The target is 6-carboxy-5,6,7,8-tetrahydropterin synthase.

Target sequence: MFRITKEFHFSASHQLTHLPPDHQCARLHGHNYVVVVELAAKELNSDGFVRDYHELKPLKDYIDGTFDHRHLNDVLDGYSTAENMAKHFYDWCHARWPEVAAVKVSETPKTWAEYRP

Starting nanobody, numbered sequentially along its chain: QVQLQESGGGLVQAGSSLRLACAATGSSFSIIFMGWYRQAPGKQRGMVAIIFKNGNIHYADSVKGRFTISRDNAKNTVYLQMNSLKPEDTATYYCHADVRRRVGGRNRLSDYWGQGTQVTVSS

Backbone model:
């Protein structure tokens, strides 16, 4: 099984309004998010790739136009947790590239949430 | 609801041109990007061309230089001009749109697919 990954970055604010008001995440705050997309295949294509990394450029344009420098409460339906964002980006990516196996999202350098069906 | 209406497919000979059109209609939505995907029998659906709201365009390598995507923002319509058609371009072509919709006072990211239009290129 061959696997490749690519990182994408954006900055956004959010507020987890379903939490108690005195919880720090219930206040407006922001993160520098990292989105890592994993693609996997048993066989390589005729050029020797799982998929050419340049074919993932549509995801960069999607992130830059929809998420970057935005307030996620105005972008996403539902709670803007790293877990929900990982699934959102997985669904978006897998619909476009069937080799997509997982997406993980980071809000801090040491914490990651992954969606792998 | 957003509806996508495709037109312009057909049967043509190799070397010919076709122009596909797709109009997005509905209420309370804005386009993030639109474009075209295609699927030949026994193949996976693949991207052909997409155009983002900011004007950024992506083409599949197999159609670069032959196909041109354009749009009319006032009509929420995208066009695919397909020149120098080859038998390997034979497929069902699907319009696709990623949109932001206002539902119950909330924004929702949604995508929609057309029913598909057949393009057949004979040698």

All structures and effects on binding described here come from computational prediction, not from laboratory measurement.

## Mutant 1: F52W

Is the starting binder improved by F52W, in CDR2?

Prediction: It appears not; modelled binding worsens. Binder F52 rests against target P58, D61 and Y62, and with tryptophan there the binder cannot be placed reliably. The larger ring may not fit a spot that suits phenylalanine. The starting design remains the current lead.

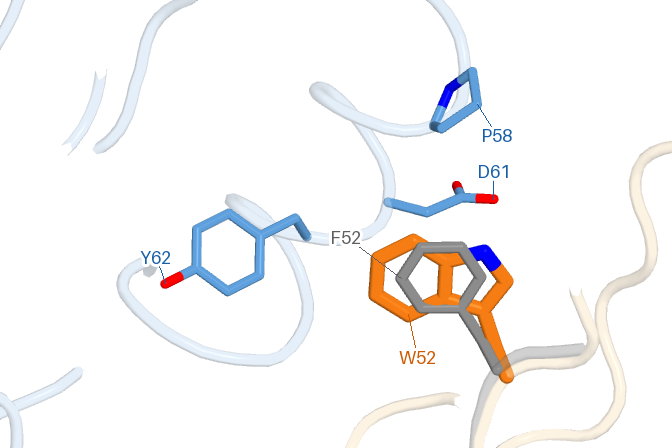
F52W is overlaid on the earlier pose, with the old side chain gray, the new one orange and target P58, D61 and Y62 blue. Only one of the repeated predictions is pictured each time, with dashes for its possible hydrogen bonds; some don't hold up in repeat predictions, and the text doesn't count them.

## Mutant 2: H96R and D98W

Do the CDR3 mutations H96R and D98W leave binding increased, decreased or unchanged?

Prediction: Greatly decreased, in the model. Binder H96 only grazes target R96, but binder D98 forms a salt bridge with that arginine and a hydrogen bond to target W92. The mutant has no dependable pose. Removing an acid and adding a positive charge near an arginine is plausibly unfavorable, though neither mutation can be blamed alone. Both are dropped.

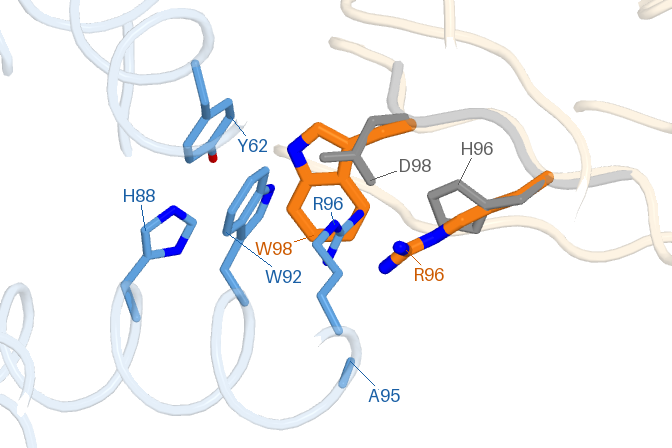
H96R and D98W are overlaid on the earlier pose beside target Y62, H88, W92, A95 and R96.

## Mutant 3: H58Y and R108K

Would a mutant with H58Y in CDR2 and R108K in CDR3 outcompete the current lead?

Prediction: Yes, it is expected to. Binder Y58 keeps the histidine's contacts with target K57 and P58 and its hydrogen bond to target D61, and now also packs against that aspartate. Binder K108 still lies against target D77 but lacks the arginine's salt bridge. The tyrosine's broader packing may explain the gain, but the mutations are not tested separately. Both are carried forward.

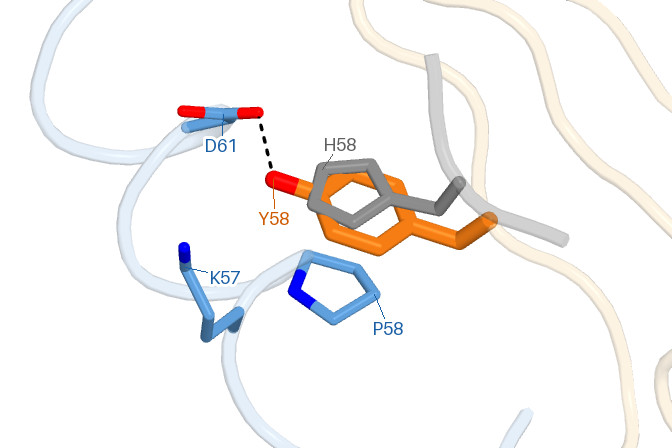
H58Y is shown with target K57, P58 and D61.

## Mutant 4: I32R and R106K

With I32R in CDR1 and R106K in CDR3, does the binder hold the target more tightly or more loosely than the current lead?

Prediction: Far more loosely, as modelled. Binder I32 has only marginal contact with target T66, as binder R106 has with target D77, yet the mutant finds no convincing position. Such faint contacts do not explain the loss or show which mutation causes it. Neither is kept.

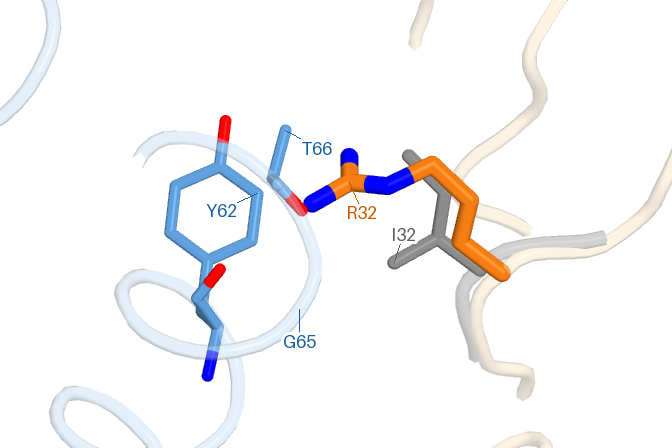
I32R is overlaid on the earlier pose near target Y62, G65 and T66.

## Mutant 5: R106A

Does R106A, in CDR3, leave binding better or worse than in the current lead?

Prediction: Worse, by computation. Binder R106 just brushes target D77, but with alanine the placement of the binder becomes uncertain. The contacts offer little explanation, although a positive charge may help near the acidic target residues D74 and D77. Arginine stays.

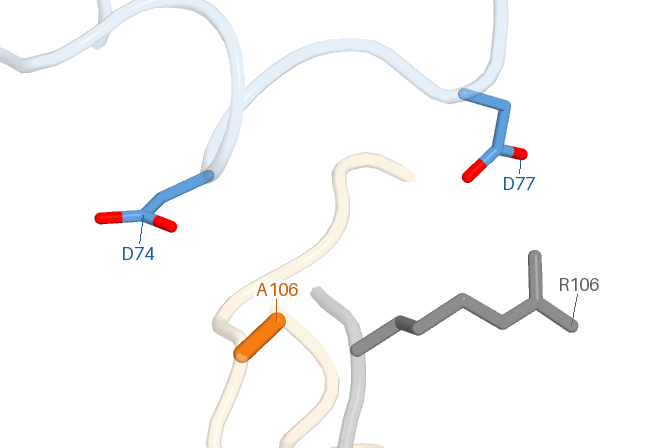
R106A is shown with target D74 and D77.

## Mutant 6: F33Y and R100F

How does a mutant with F33Y in CDR1 and R100F in CDR3 bind compared with the current lead?

Prediction: It is expected to bind about as well. Binder F33 packs against target Y62, W92 and R96; tyrosine keeps the first two contacts and hydrogen bonds to W92 and R96. Binder R100 sits near the like charge of target R70, whereas F100 lies against target T66, R70 and V75.

Elsewhere, binder I32 gains contact with target T66, while binder Q44, K108 and L109 lose their packing against target P98, D77 and F67, respectively. Gains and losses may cancel. Neither mutation is adopted from this mutant.

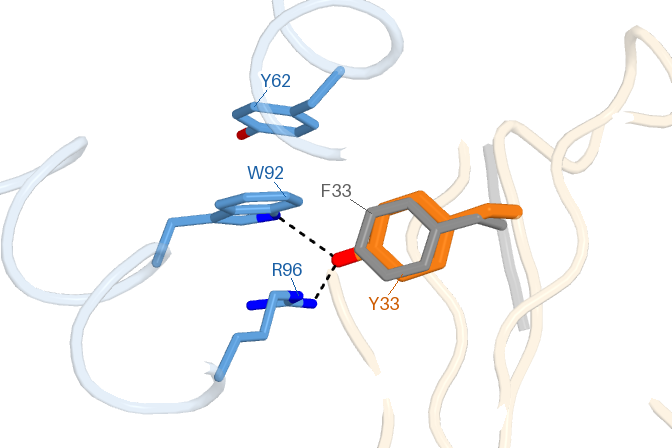
F33Y is shown with target Y62, W92 and R96.

## Mutant 7: D98V

Is the binder improved by D98V, in CDR3?

Prediction: It appears not; computed binding worsens sharply. A valine side chain can make neither the hydrogen bond to target W92 nor the salt bridge with target R96, and no trustworthy pose emerges. This single mutation suggests that the aspartate's polar contacts are central to the interface. Binder D98 stays.

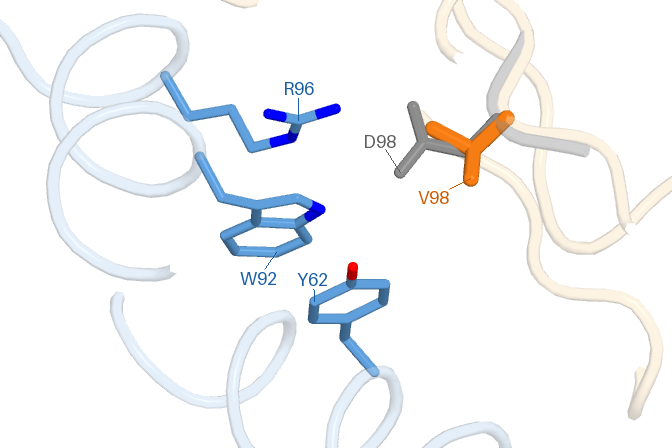
D98V is overlaid on the earlier pose beside target Y62, W92 and R96.

## Mutant 8: Y58R and N107F

Is binding increased, decreased or unchanged by Y58R in CDR2 together with N107F in CDR3?

Prediction: A large decrease is expected. Binder Y58 covers target K57, P58 and D61 and hydrogen bonds to the last, while binder N107 only skims target D74 and V75. The mutant cannot be positioned with confidence. Trading an aromatic ring for a positive charge beside target K57 is a plausible cause, but N107F may contribute. Both are discarded.

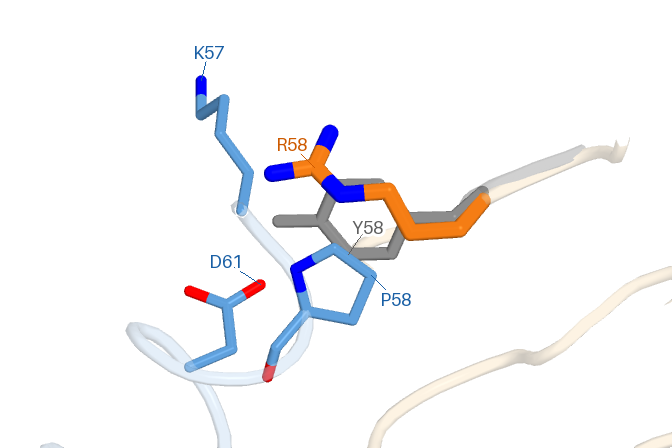
Y58R is overlaid on the earlier pose beside target K57, P58 and D61.

## Mutant 9: L109G

Would the CDR3 mutant L109G outcompete the current lead?

Prediction: No, it is expected to lose by a wide margin. Binder L109 nestles against target T66, F67 and V75, a largely nonpolar patch. Glycine has no side chain to cover it and makes the loop more flexible, either of which could explain why no reliable complex is found. Leucine is retained.

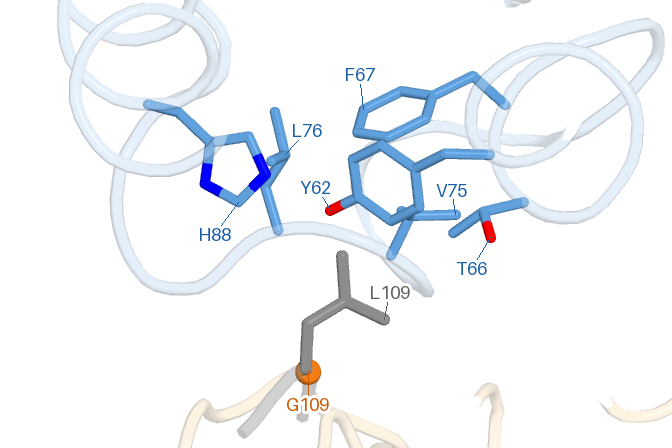
L109G is shown with target Y62, T66, F67, V75, L76 and H88.

## Mutant 10: R100F

Does R100F alone, in CDR3, make the binder hold more tightly or more loosely than the current lead?

Prediction: More tightly, as modelled. Phenylalanine removes the positive charge next to target R70 and packs against both that residue and target T66. Binder I32 also gains contact with T66. Replacing repulsion with packing probably accounts for the benefit, which suggests that F33Y offsets it in mutant 6. R100F joins H58Y and R108K in the current lead.

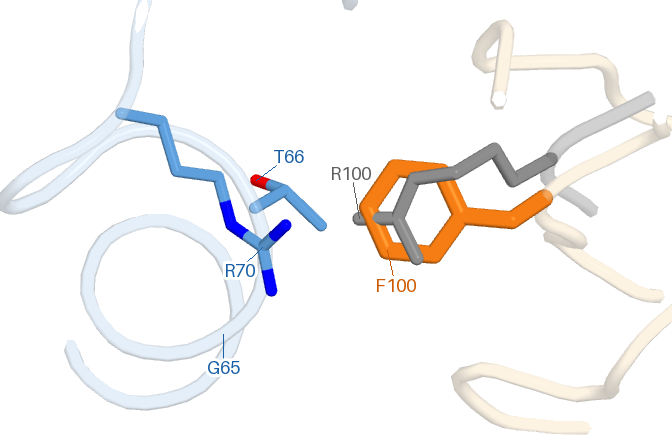
R100F is shown with target G65, T66 and R70.

## Mutant 11: R106A alongside F100

Now that the binder carries F100, does R106A leave binding better or worse?

Prediction: Worse again, in the model. In the current lead, binder R106 forms a salt bridge with target D74. Alanine still touches D74 but cannot pair with its charge, which fits the idea that this acidic stretch favors a positive neighbor. The mutation is not kept.

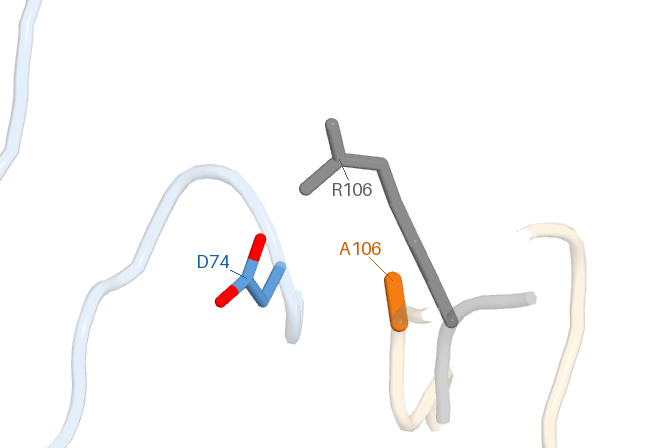
R106A is shown with target D74.

## Mutant 12: F33D

How does the CDR1 mutant F33D bind compared with the current lead?

Prediction: It is computed to bind far more tightly. Binder F33 lies against target Y62, W92 and R96, which the short aspartate hardly reaches. However, binder D98 now packs against target Y62 and regains the salt bridge with target R96, absent in the preceding lead. The benefit may therefore be indirect: removing the ring could let D98 settle in, while the extra negative charge suits the nearby arginine. F33D is carried forward.

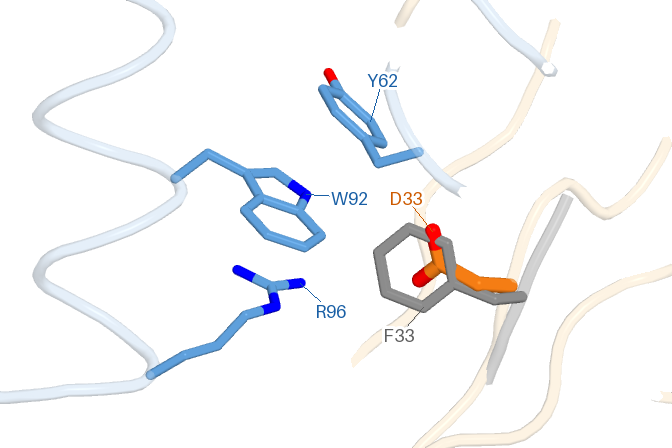
F33D is shown with target Y62, W92 and R96.

## Mutant 13: I50E

Is the binder improved by I50E, in CDR2?

Prediction: It appears not; predicted binding weakens. Binder I50 packs against target P58, whereas glutamate forms a salt bridge with target R96. Binder D33 also pairs with that arginine, and binder H96 loses its hydrogen bond to it. Binder F52 and L109 gain contacts with target W92 and Y62, respectively. Another acid around one arginine may not repay the lost nonpolar contact and the cost of burying a charge. Isoleucine stays.

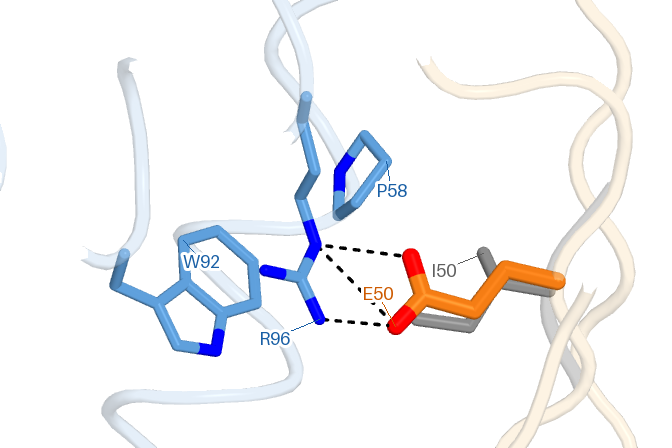
I50E is shown with target P58, W92 and R96.

## Mutant 14: D98N and K108R

Do D98N and K108R, both in CDR3, leave binding increased, decreased or unchanged?

Prediction: Strongly decreased, as computed. Binder D98 engages target Y62, W92 and R96, but asparagine scarcely meets them. Binder K108 hydrogen bonds to the backbone of target N73 and L76 and packs against target D74; arginine keeps the L76 bond and shifts to packing and a salt bridge with target D77.

Binder D33 gains a salt bridge with target R96, and binder I32 loses its packing against target T66. The lost D98 contacts are a likely cause, though this pair alone cannot establish that. Neither mutation is kept.

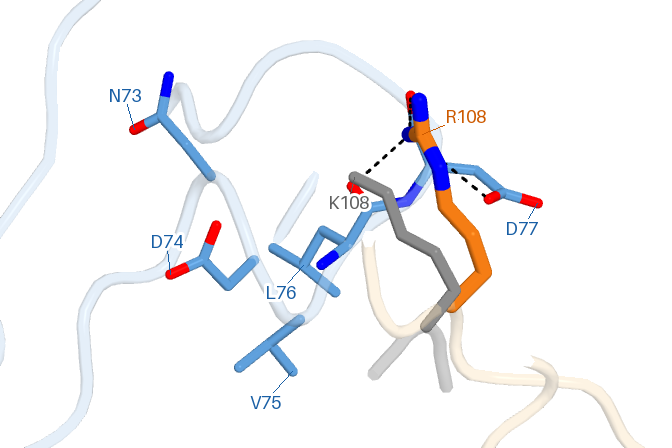
K108R is shown with target N73, D74, V75, L76 and D77.

## Mutant 15: D98N

Would a mutant carrying only D98N outcompete the current lead?

Prediction: No, it is expected to lose heavily. Asparagine is close to aspartate in size but neutral, and it gives up the packing with target Y62, the hydrogen bond to target W92 and the salt bridge with target R96. Binder H96 also loses its hydrogen bond to that arginine. Binder D33 pairs with the arginine instead, apparently without compensating, so the position of the charge seems to matter. D98N is enough for a large loss without K108R, and it is rejected.

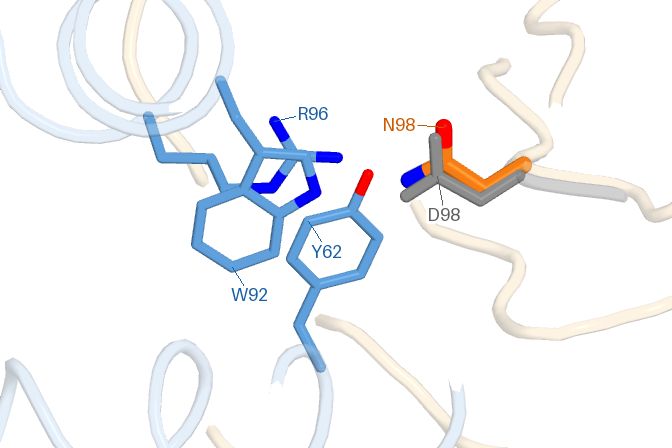
D98N is shown with target Y62, W92 and R96.

## Mutant 16: Y58P

Does the CDR2 mutant Y58P bind more tightly or more loosely than the current lead?

Prediction: Much more loosely, in the model. The new proline still touches target P58 but loses the tyrosine's packing against target K57 and D61, along with the hydrogen bond. Binder I50 also loses its packing against target P58. Proline is probably too short for this surface and may distort the backbone. Tyrosine is retained.

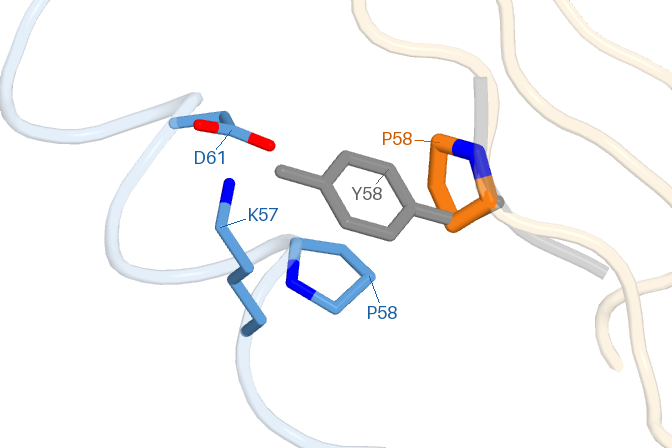
Binder mutation Y58P is shown with target K57, P58 and D61.

## What this target wants from a binder

The best design overall carries F33D, H58Y, R100F and R108K. It has a confidently modelled interface and is predicted to bind far better than the starting nanobody.

Final sequence: QVQLQESGGGLVQAGSSLRLACAATGSSFSIIDMGWYRQAPGKQRGMVAIIFKNGNIYYADSVKGRFTISRDNAKNTVYLQMNSLKPEDTATYYCHADVFRRVGGRNKLSDYWGQGTQVTVSS

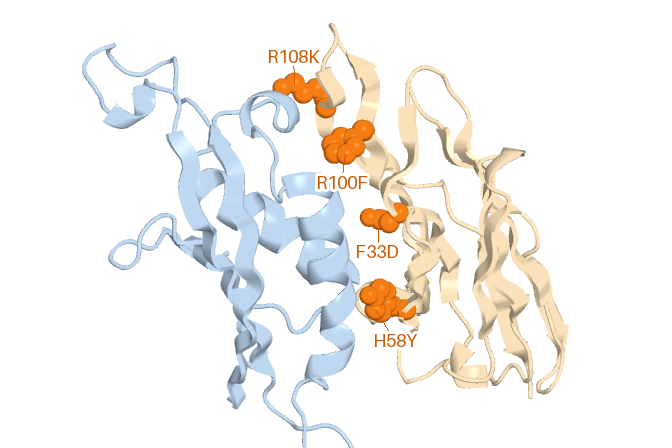
The final complex is shown with the target pale blue, the binder pale orange and the side chains that differ from the start as orange spheres.

The predictions favor aspartate at binder position 98, facing target Y62, W92 and R96, with a small acidic residue instead of an aromatic ring at position 33. Binder Y37, M47 and H96 also contact target R96 in the final model.

Around target P58, they favor tyrosine at binder position 58, phenylalanine at 52 and nonpolar isoleucine at 50. The target patch of T66, F67, R70 and V75 is best met by hydrophobic side chains, here binder F100 and L109. Near target D74 and D77, arginine is preferred to alanine at binder position 106. Binder K108 reaches the target backbone there, though its own contribution is never isolated.

The predictions argue against removing the charge at binder position 98, enlarging F52, replacing Y58 with proline, stripping the side chain from R106 or L109, or placing a positive charge beside target R70. They also disfavor an extra acid at binder position 50, even though it makes a new salt bridge.